# Editing a minibinder against an actinomycete prolyl 4-hydroxylase domain protein

The target is a prolyl 4-hydroxylase alpha subunit domain-containing protein from Actinomycetes.

Target sequence: MTAATTSLSPSWARREAHHEPYRWLATEPGDLFAPGVAEELAACFPEDGYVRLDTSDRESGKRYRNRSRAVDSSPQDGDDAGLPEPWRRLVDELRTGDYRTQVARVLGQEPASGLEIRLVRHGGGDWLGPHTDRADKLFSHIVYFNPGWRAEWGGCLEILPGEHDPAVARVVPCLGASALLCQAPNSWHQVTAVAPGAERERRSLLVHGLR

Starting binder: MDDDNDQVSFYIEGKDPMIGVIRRNPRTGKVIISLYDDYGDPVGRSLVLDDDEFADFAQAAAALVR

Backbone model:
Amino acid sequence: MTAATTSLSPSWARREAHHEPYRWLATEPGDLFAPGVAEELAACFPEDGYVRLDTSDRESGKRYRNRSRAVDSSPQDGDDAGLPEPWRRLVDELRTGDYRTQVARVLGQEPASGLEIRLVRHGGGDWLGPHTDRADKLFSHIVYFNPGWRAEWGGCLEILPGEHDPAVARVVPCLGASALLCQAPNSWHQVTAVAPGAERERRSLLVHGLR
Amino acid sequence: MDDDNDQVSFYIEGKDPMIGVIRRNPRTGKVIISLYDDYGDPVGRSLVLDDDEFADFAQAAAALVR
Repeated sequence: MTAATTSLSPSWARREAHHEPYRWLATEPGDLFAPGVAEELAACFPEDGYVRLDTSDRESGKRYRNRSRAVDSSPQDGDDAGLPEPWRRLVDELRTGDYRTQVARVLGQEPASGLEIRLVRHGGGDWLGPHTDRADKLFSHIVYFNPGWRAEWGGCLEILPGEHDPAVARVVPCLGASALLCQAPNSWHQVTAVAPGAERERRSLLVHGLR
Repeated sequence: MDDDNDQVSFYIEGKDPMIGVIRRNPRTGKVIISLYDDYGDPVGRSLVLDDDEFADFAQAAAALVR
């Protein structure tokens, strides 16, 4: 047995998911990571390799504006810059450890066959409109790295019973908090706009489990 | 360097709509040409081009413009 400290705390997976309007769970800042890990990850959150995506002019389809970096793709920016060590360690743990089994237990589903992992930044005025995830996903796990995030800055994940319904829950993207959503035909959710006056951007890790 | 200032995007409409992105990596100076699906997921591999290769690409593409 190694003495190496793991990034994830085993206790987060003992929480029970909500069953309405679909299966989901929010974790508190101290739940997901071992002590000190969320702060370490936030301090070295990757700042390069993002692409800006903006679908606000589209008539239909998913509406959003963000900056996105795929973690598991080939080097797309033409250098061999990998992730900072704490991030590389987390990504390796997500792929090779008990994470997929832990998610399966929480959501009452079979373990995902694989993961797609992205880092996402929302600056002032960025948002993610109401949507459900693509049907080939089993789950989405959104993990937050925003020390000192103020609620009036927006950027909150909202759980929606339907595309046009008022939210039934909000998750403020505080450092170390997370939201785990089971993909379903009705798994509507959105991210509210980050206020133009927000003093920092909203930073998250997005893990999709594949069917 | 702010990578947001060195990017252009375009839509590819159709039954499988995509976002095409051409951007310059501020660390390496290379040009990256990528596709993303409607959900923002990468599609296929990116092209990674130095300045001469990108100039050749642009010239070849321009030769087919009607």

All structures and binding outcomes here are computed predictions, untested by experiment.

## Step 1: Y11K, E13G, D41E

In the binder, Y11 hydrogen-bonds to the target's D54 backbone and lies against R58. Loop residue E13 forms a salt bridge with target R58, while D41 pairs with target R118, R134 and K137.

Predicted binding is about the same, so the starting binder remains the working design. K11 pairs with target D57, G13 loses contact, and E41 keeps R134 and K137 but releases R118. Gains and losses may cancel.

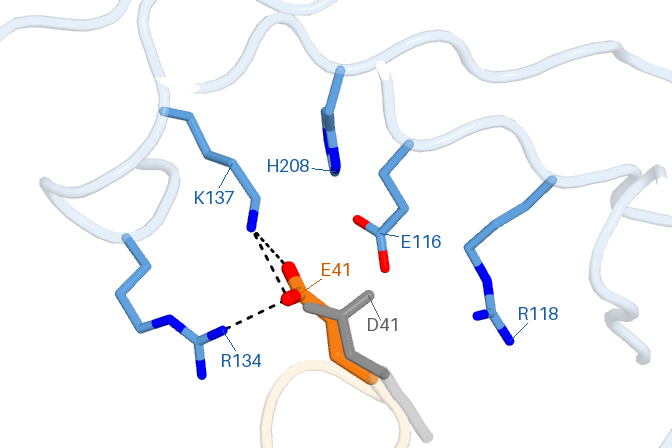
D41E near target E116, R118, R134 and K137, with the old side chain gray, the new one orange and target residues blue. These views use one predicted model apiece and draw its polar contacts as dashes; a bond that most other predictions lack is treated as absent in the text.

## Step 2: Y11F, R27F, I33V

Besides removing the hydroxyl from Y11, this step replaces loop residue R27, which forms a salt bridge with target D48, and I33, a strand residue without lasting target contact.

Predicted binding is stronger, and all three edits enter the working design. F11 lies against target T55, D57 and R58, F27 spreads across D48, G49, R69, A81 and G82, and V33 stays out of contact. Broader aromatic packing plausibly outweighs the lost polar bonds, though no edit is tested alone.

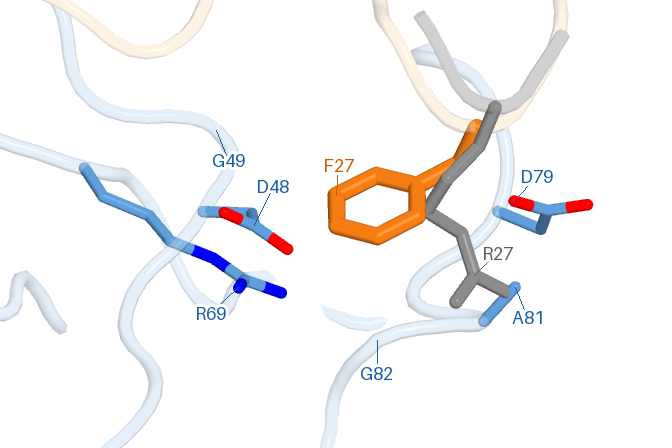
R27F near target D48, G49, R69 and A81, with the old binder laid onto the new pose.

## Step 3: E13Y

The binder's E13 now hydrogen-bonds to target S60, close to the like charge of E59.

This edit gives weaker predicted binding and is dropped. Y13 rests against target R58 but loses the S60 bond, and binder D38 loses its salt bridge with target R63. Those polar links seem to be worth more than relief from charge repulsion.

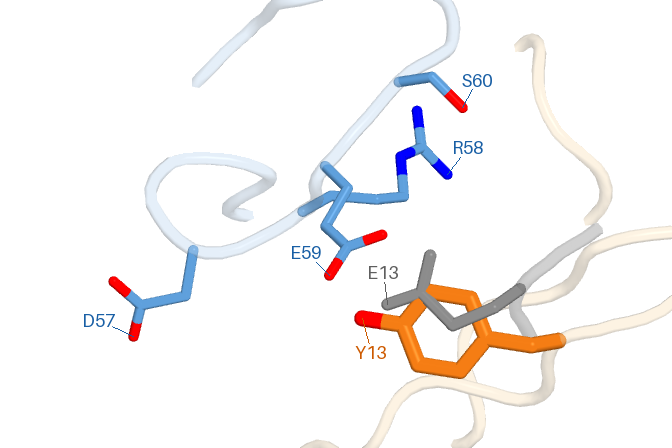
E13Y beside target R58, E59 and S60.

## Step 4: Y39S

Y39, in an acidic binder loop, lies against target H131.

With serine, predicted binding is stronger, and the edit is kept. S39 still touches H131, so the contacts do not explain the gain. A small side chain may simply fit this spot more easily.

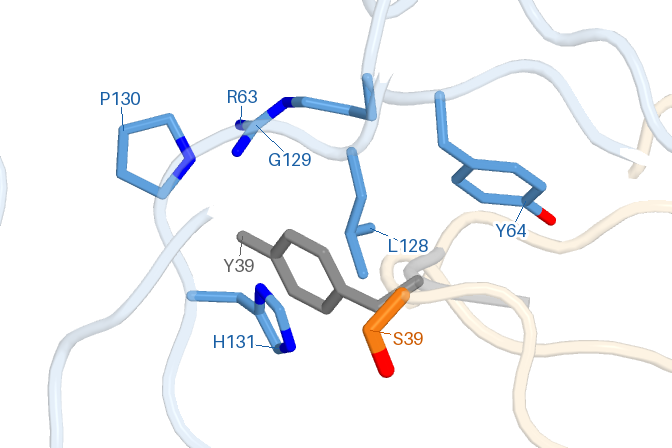
Y39S near target Y64, L128 and H131.

## Step 5: E13D, F27H, R45D

The binder's E13 reaches along target R58 to S60, and F27 covers target D48, G49, R69 and A81. Loop residue R45 has no stable partner.

Predicted binding is much weaker, and the edits are discarded. D13 pairs with target R58 but gives up E59 and S60, H27 retains only A81, and D45 makes no contact. The shorter acid and the smaller, more polar ring could both contribute.

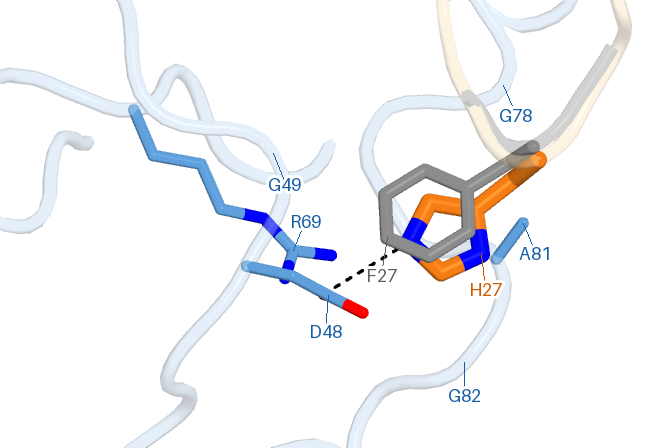
F27H near target D48, G49, R69 and A81.

## Step 6: I19L, R23Y, G40S

On the binder's second strand, I19 meets target L53, D54, T55 and Y64, and R23 meets V51. Loop residue G40 only grazes target L53, Y64 and R118.

The result is stronger predicted binding, and all three edits carry forward. L19 keeps target L53 and Y64, Y23 covers V51, and S40 sits against Y64 with a backbone hydrogen bond to R118. Binder N5 and S39 gain hydrogen bonds to the target backbone at Y50 and T132, respectively. A snugger fit around this nonpolar patch is a plausible cause, but the credit cannot be divided.

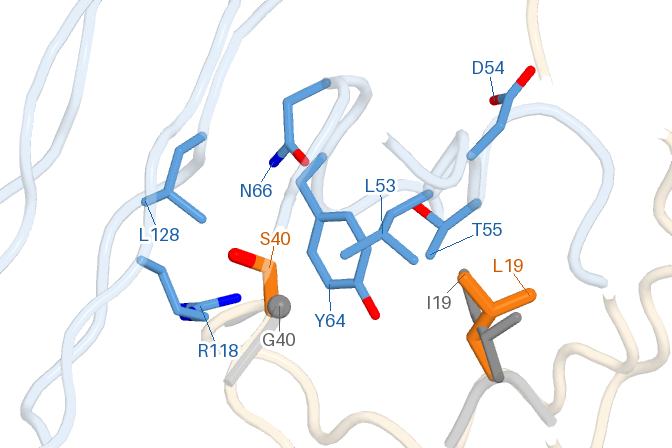
I19L and G40S around target L53, Y64 and R118.

## Step 7: K15P, M18K, R45E

The binder's K15 and R45 lie in loops without firm target contacts, and strand residue M18 brushes target R58.

Predicted binding holds level, and the working design stands. P15 and E45 find no partners, and K18 is as marginal as methionine, which probably explains the indifference.

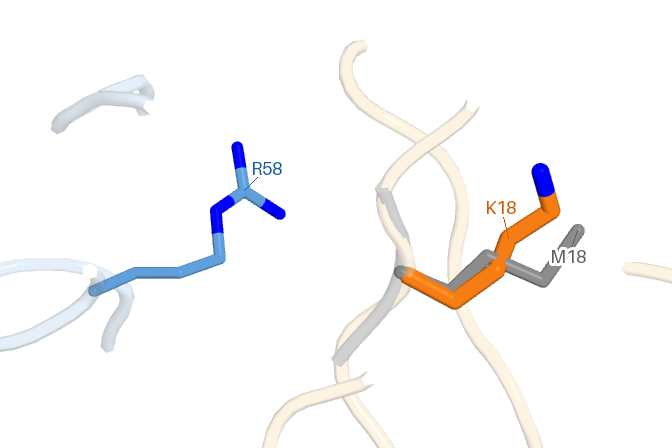
M18K beside target R58.

## Step 8: N5D, K15P, M18K

The same edits at 15 and 18 now accompany a change to binder N5, which hydrogen-bonds to the target's Y50 backbone.

Again predicted binding hardly moves, and nothing is kept. D5 loses that bond, suggesting it is dispensable.

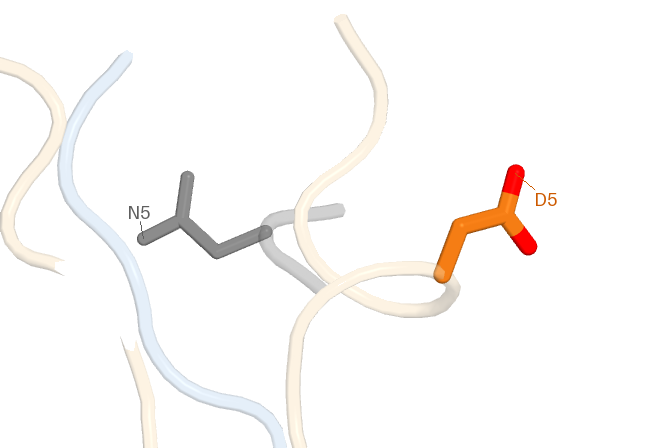
N5D with the old binder laid onto the new pose and no target residue close enough to draw.

## Step 9: L64V

L64 sits in the binder's helix, off the interface.

Predicted binding is essentially unchanged, so leucine stays. Valine likewise makes no contact with the target.

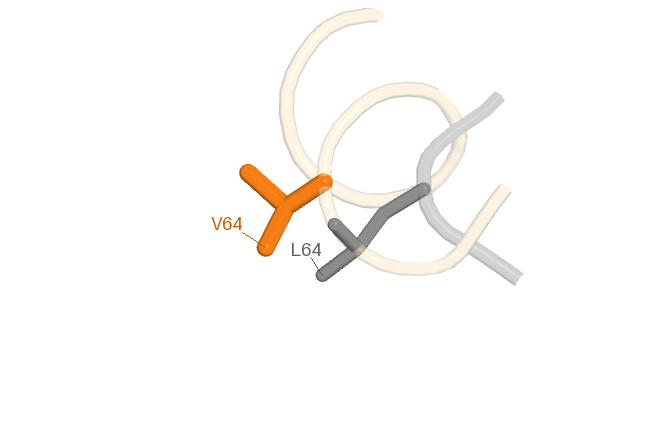
L64V, with no target residue near enough to show.

## Step 10: Q7M, Y23L, P42I

On the binder's first strand, Q7 lies along target R52 and hydrogen-bonds to its backbone. Y23 covers target V51, while loop residue P42 rests on R118 and bonds through its backbone to R134.

Predicted binding becomes much weaker, and the set is rejected. M7 touches target V51 and R52 but loses the hydrogen bond, L23 still meets V51, and I42 keeps R134 while leaving R118. Losing a polar anchor and proline's rigidity may both matter.

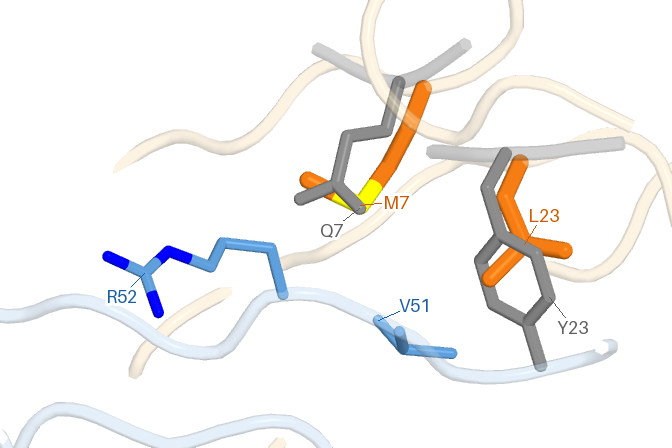
Q7M and Y23L beside target V51 and R52.

## Step 11: V8S, R45E, A63K

None of these binder residues, in a strand, a loop and the helix respectively, has a persistent target partner.

Predicted binding stays about level, leaving the working design as it is. The replacements also make no lasting contact, so they probably have little to offer the interface.

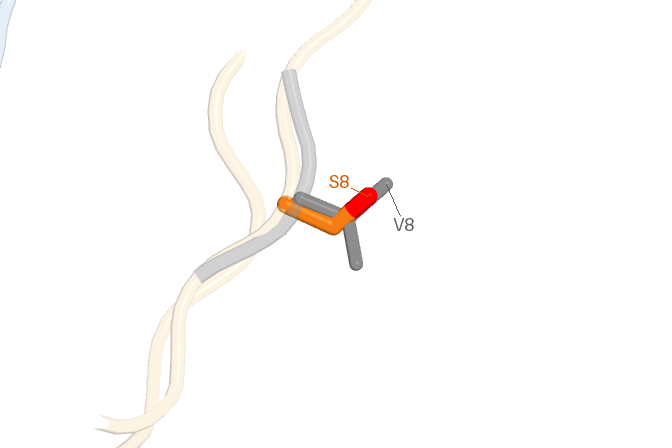
V8S, with no target residue close enough to draw.

## Step 12: E13D, Y36D, P42D

Aspartate replaces three binder residues: E13 at target R58 to S60, strand residue Y36 on target L53, and P42 on target R118.

Much weaker predicted binding rules out this set. D13 again trades S60 for a salt bridge with target R58. D36 leaves L53 and only skims Y64, while D42 keeps R118 and hydrogen-bonds to H208. Putting a charge where a ring covered leucine is a likely cost, though the other edits may share the blame.

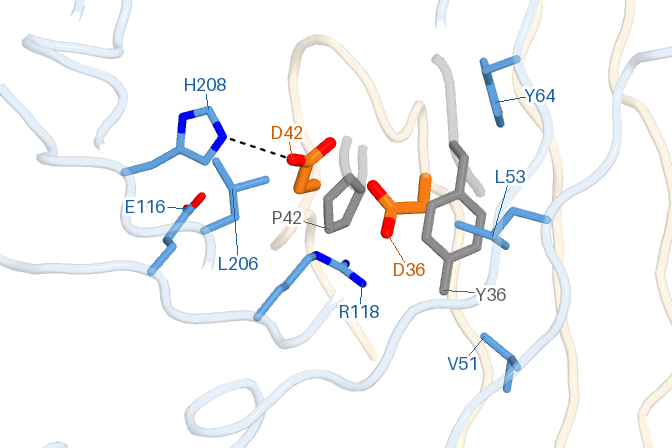
P42D and Y36D near target L53, Y64, R118 and H208.

## Step 13: T28Y

Binder loop residue T28 has no regular contact with the target.

Predicted binding shows no real change, and threonine stays. Y28 does reach target D77 and G78, but extra contact at this edge apparently adds little.

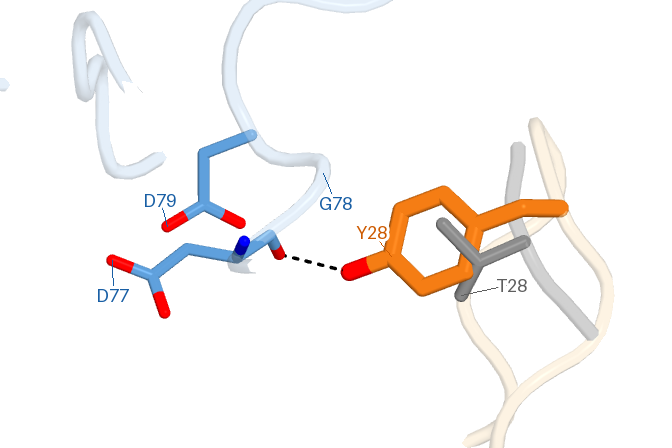
T28Y near target D77, G78 and D79.

## Step 14: Q7K, P26A, D38S

The binder's Q7 bonds to the target's R52 backbone, loop residue P26 rests on target G49, and D38 forms salt bridges with target R58 and R63.

Predicted binding is weaker, so these edits are left behind. K7 touches R52 without the hydrogen bond, A26 nearly leaves G49, and S38 loses its ionic pairing. Removing an acid from between arginines looks costly, although each edit gives something up.

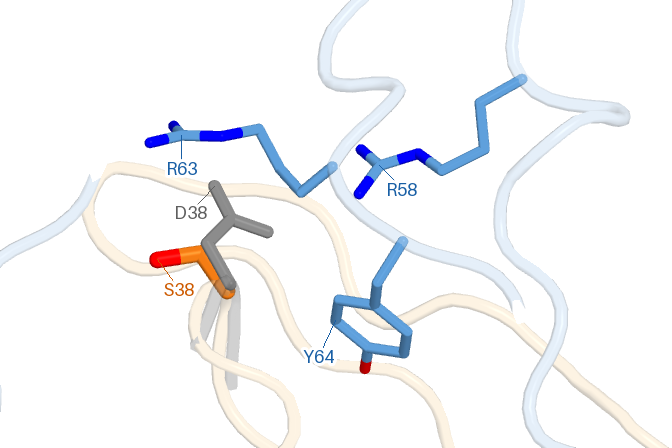
D38S near target R58, R63 and Y64.

## Step 15: M18K

Binder M18, at the fringe of target R58, is now edited alone.

Predicted binding is comparable, and methionine remains. K18 also just grazes R58, supporting the view that this side chain contributes little.

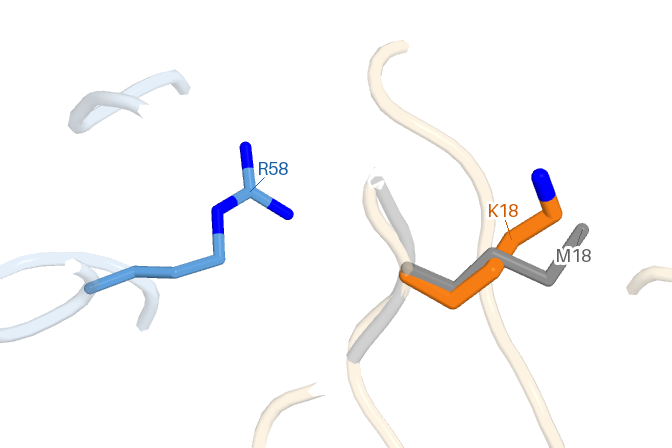
M18K next to target R58.

## Step 16: D4P, F11L, D37E

The binder's D4 pairs with target R67, and F11 lies against target T55, D57 and R58. Loop residue D37 has a salt bridge with target R134 and a backbone hydrogen bond to Y64.

Here predicted binding is much weaker, and the edits are dropped. P4 loses contact and E37 forfeits its bonds, while L11 keeps the same neighbors. Binder E13 also loses its bonds to target S60. The lost polar links probably matter, and E37 suggests that an acid needs the right reach as well as the right charge.

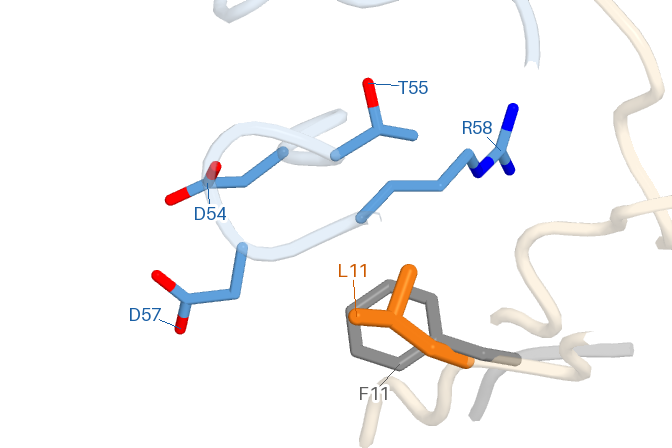
F11L beside target T55, D57 and R58.

## Step 17: D56N

D56 is a binder helix residue with no target partner.

Predicted binding is much the same, and the edit is not kept. N56 also stays off the interface, so its charge seems unimportant.

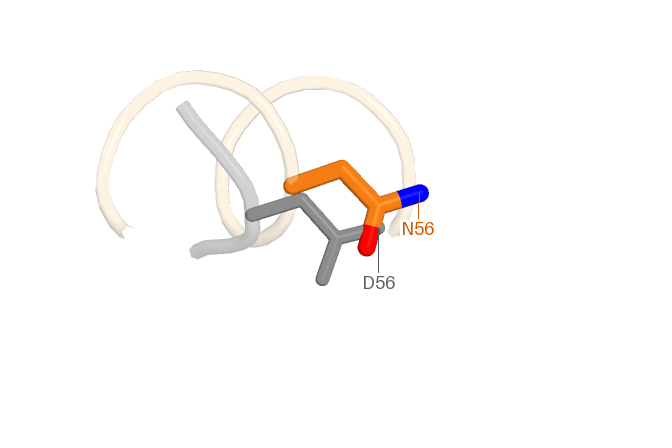
D56N, with no target residue within drawing range.

## What the predictions favor

The best design comes from step 6 and carries Y11F, I19L, R23Y, R27F, I33V, Y39S and G40S. Its modelled interface is confident, and its predicted binding is much stronger than the starting binder's.

Final binder: MDDDNDQVSFFIEGKDPMLGVIYRNPFTGKVIVSLYDDSSDPVGRSLVLDDDEFADFAQAAAALVR

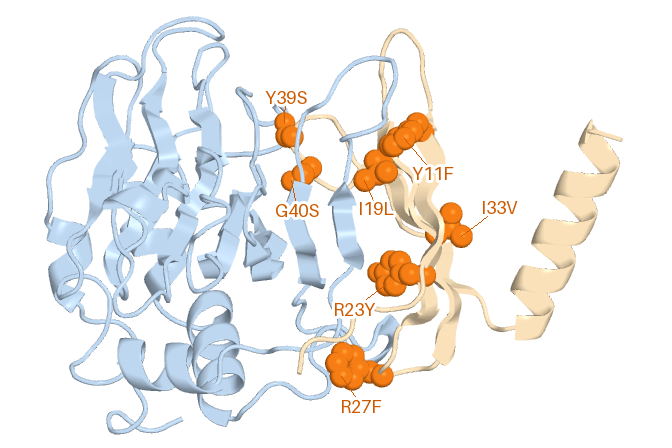
The whole final complex, with the target pale blue, the binder pale orange and side chains that differ from the start as orange spheres.

The predictions favor nonpolar or aromatic cover for target V51, L53 and Y64, supplied by binder L19, V21, Y23 and Y36. They favor phenylalanine at binder 11, against target T55, D57 and R58, and at 27, across target D48, G49, R69 and A81. Beside target H131, serine at 39 does better than tyrosine, and S40 and P42 seat the same loop against target Y64 and R118.

Around this packing, the favored design places aspartates at 4, 37, 38 and 41 against the target's arginines, glutamine at 7 for the R52 backbone, and glutamate at 13 to reach S60.

The predictions argue against tyrosine at 13. Less certainly, because the edits came in groups, they also discourage shortening E13, lengthening D37, neutralizing D38, putting a charge at 36, or replacing Q7, F27 or P42. The edits tried in the helix and at the interface's fringe bring no predicted gain.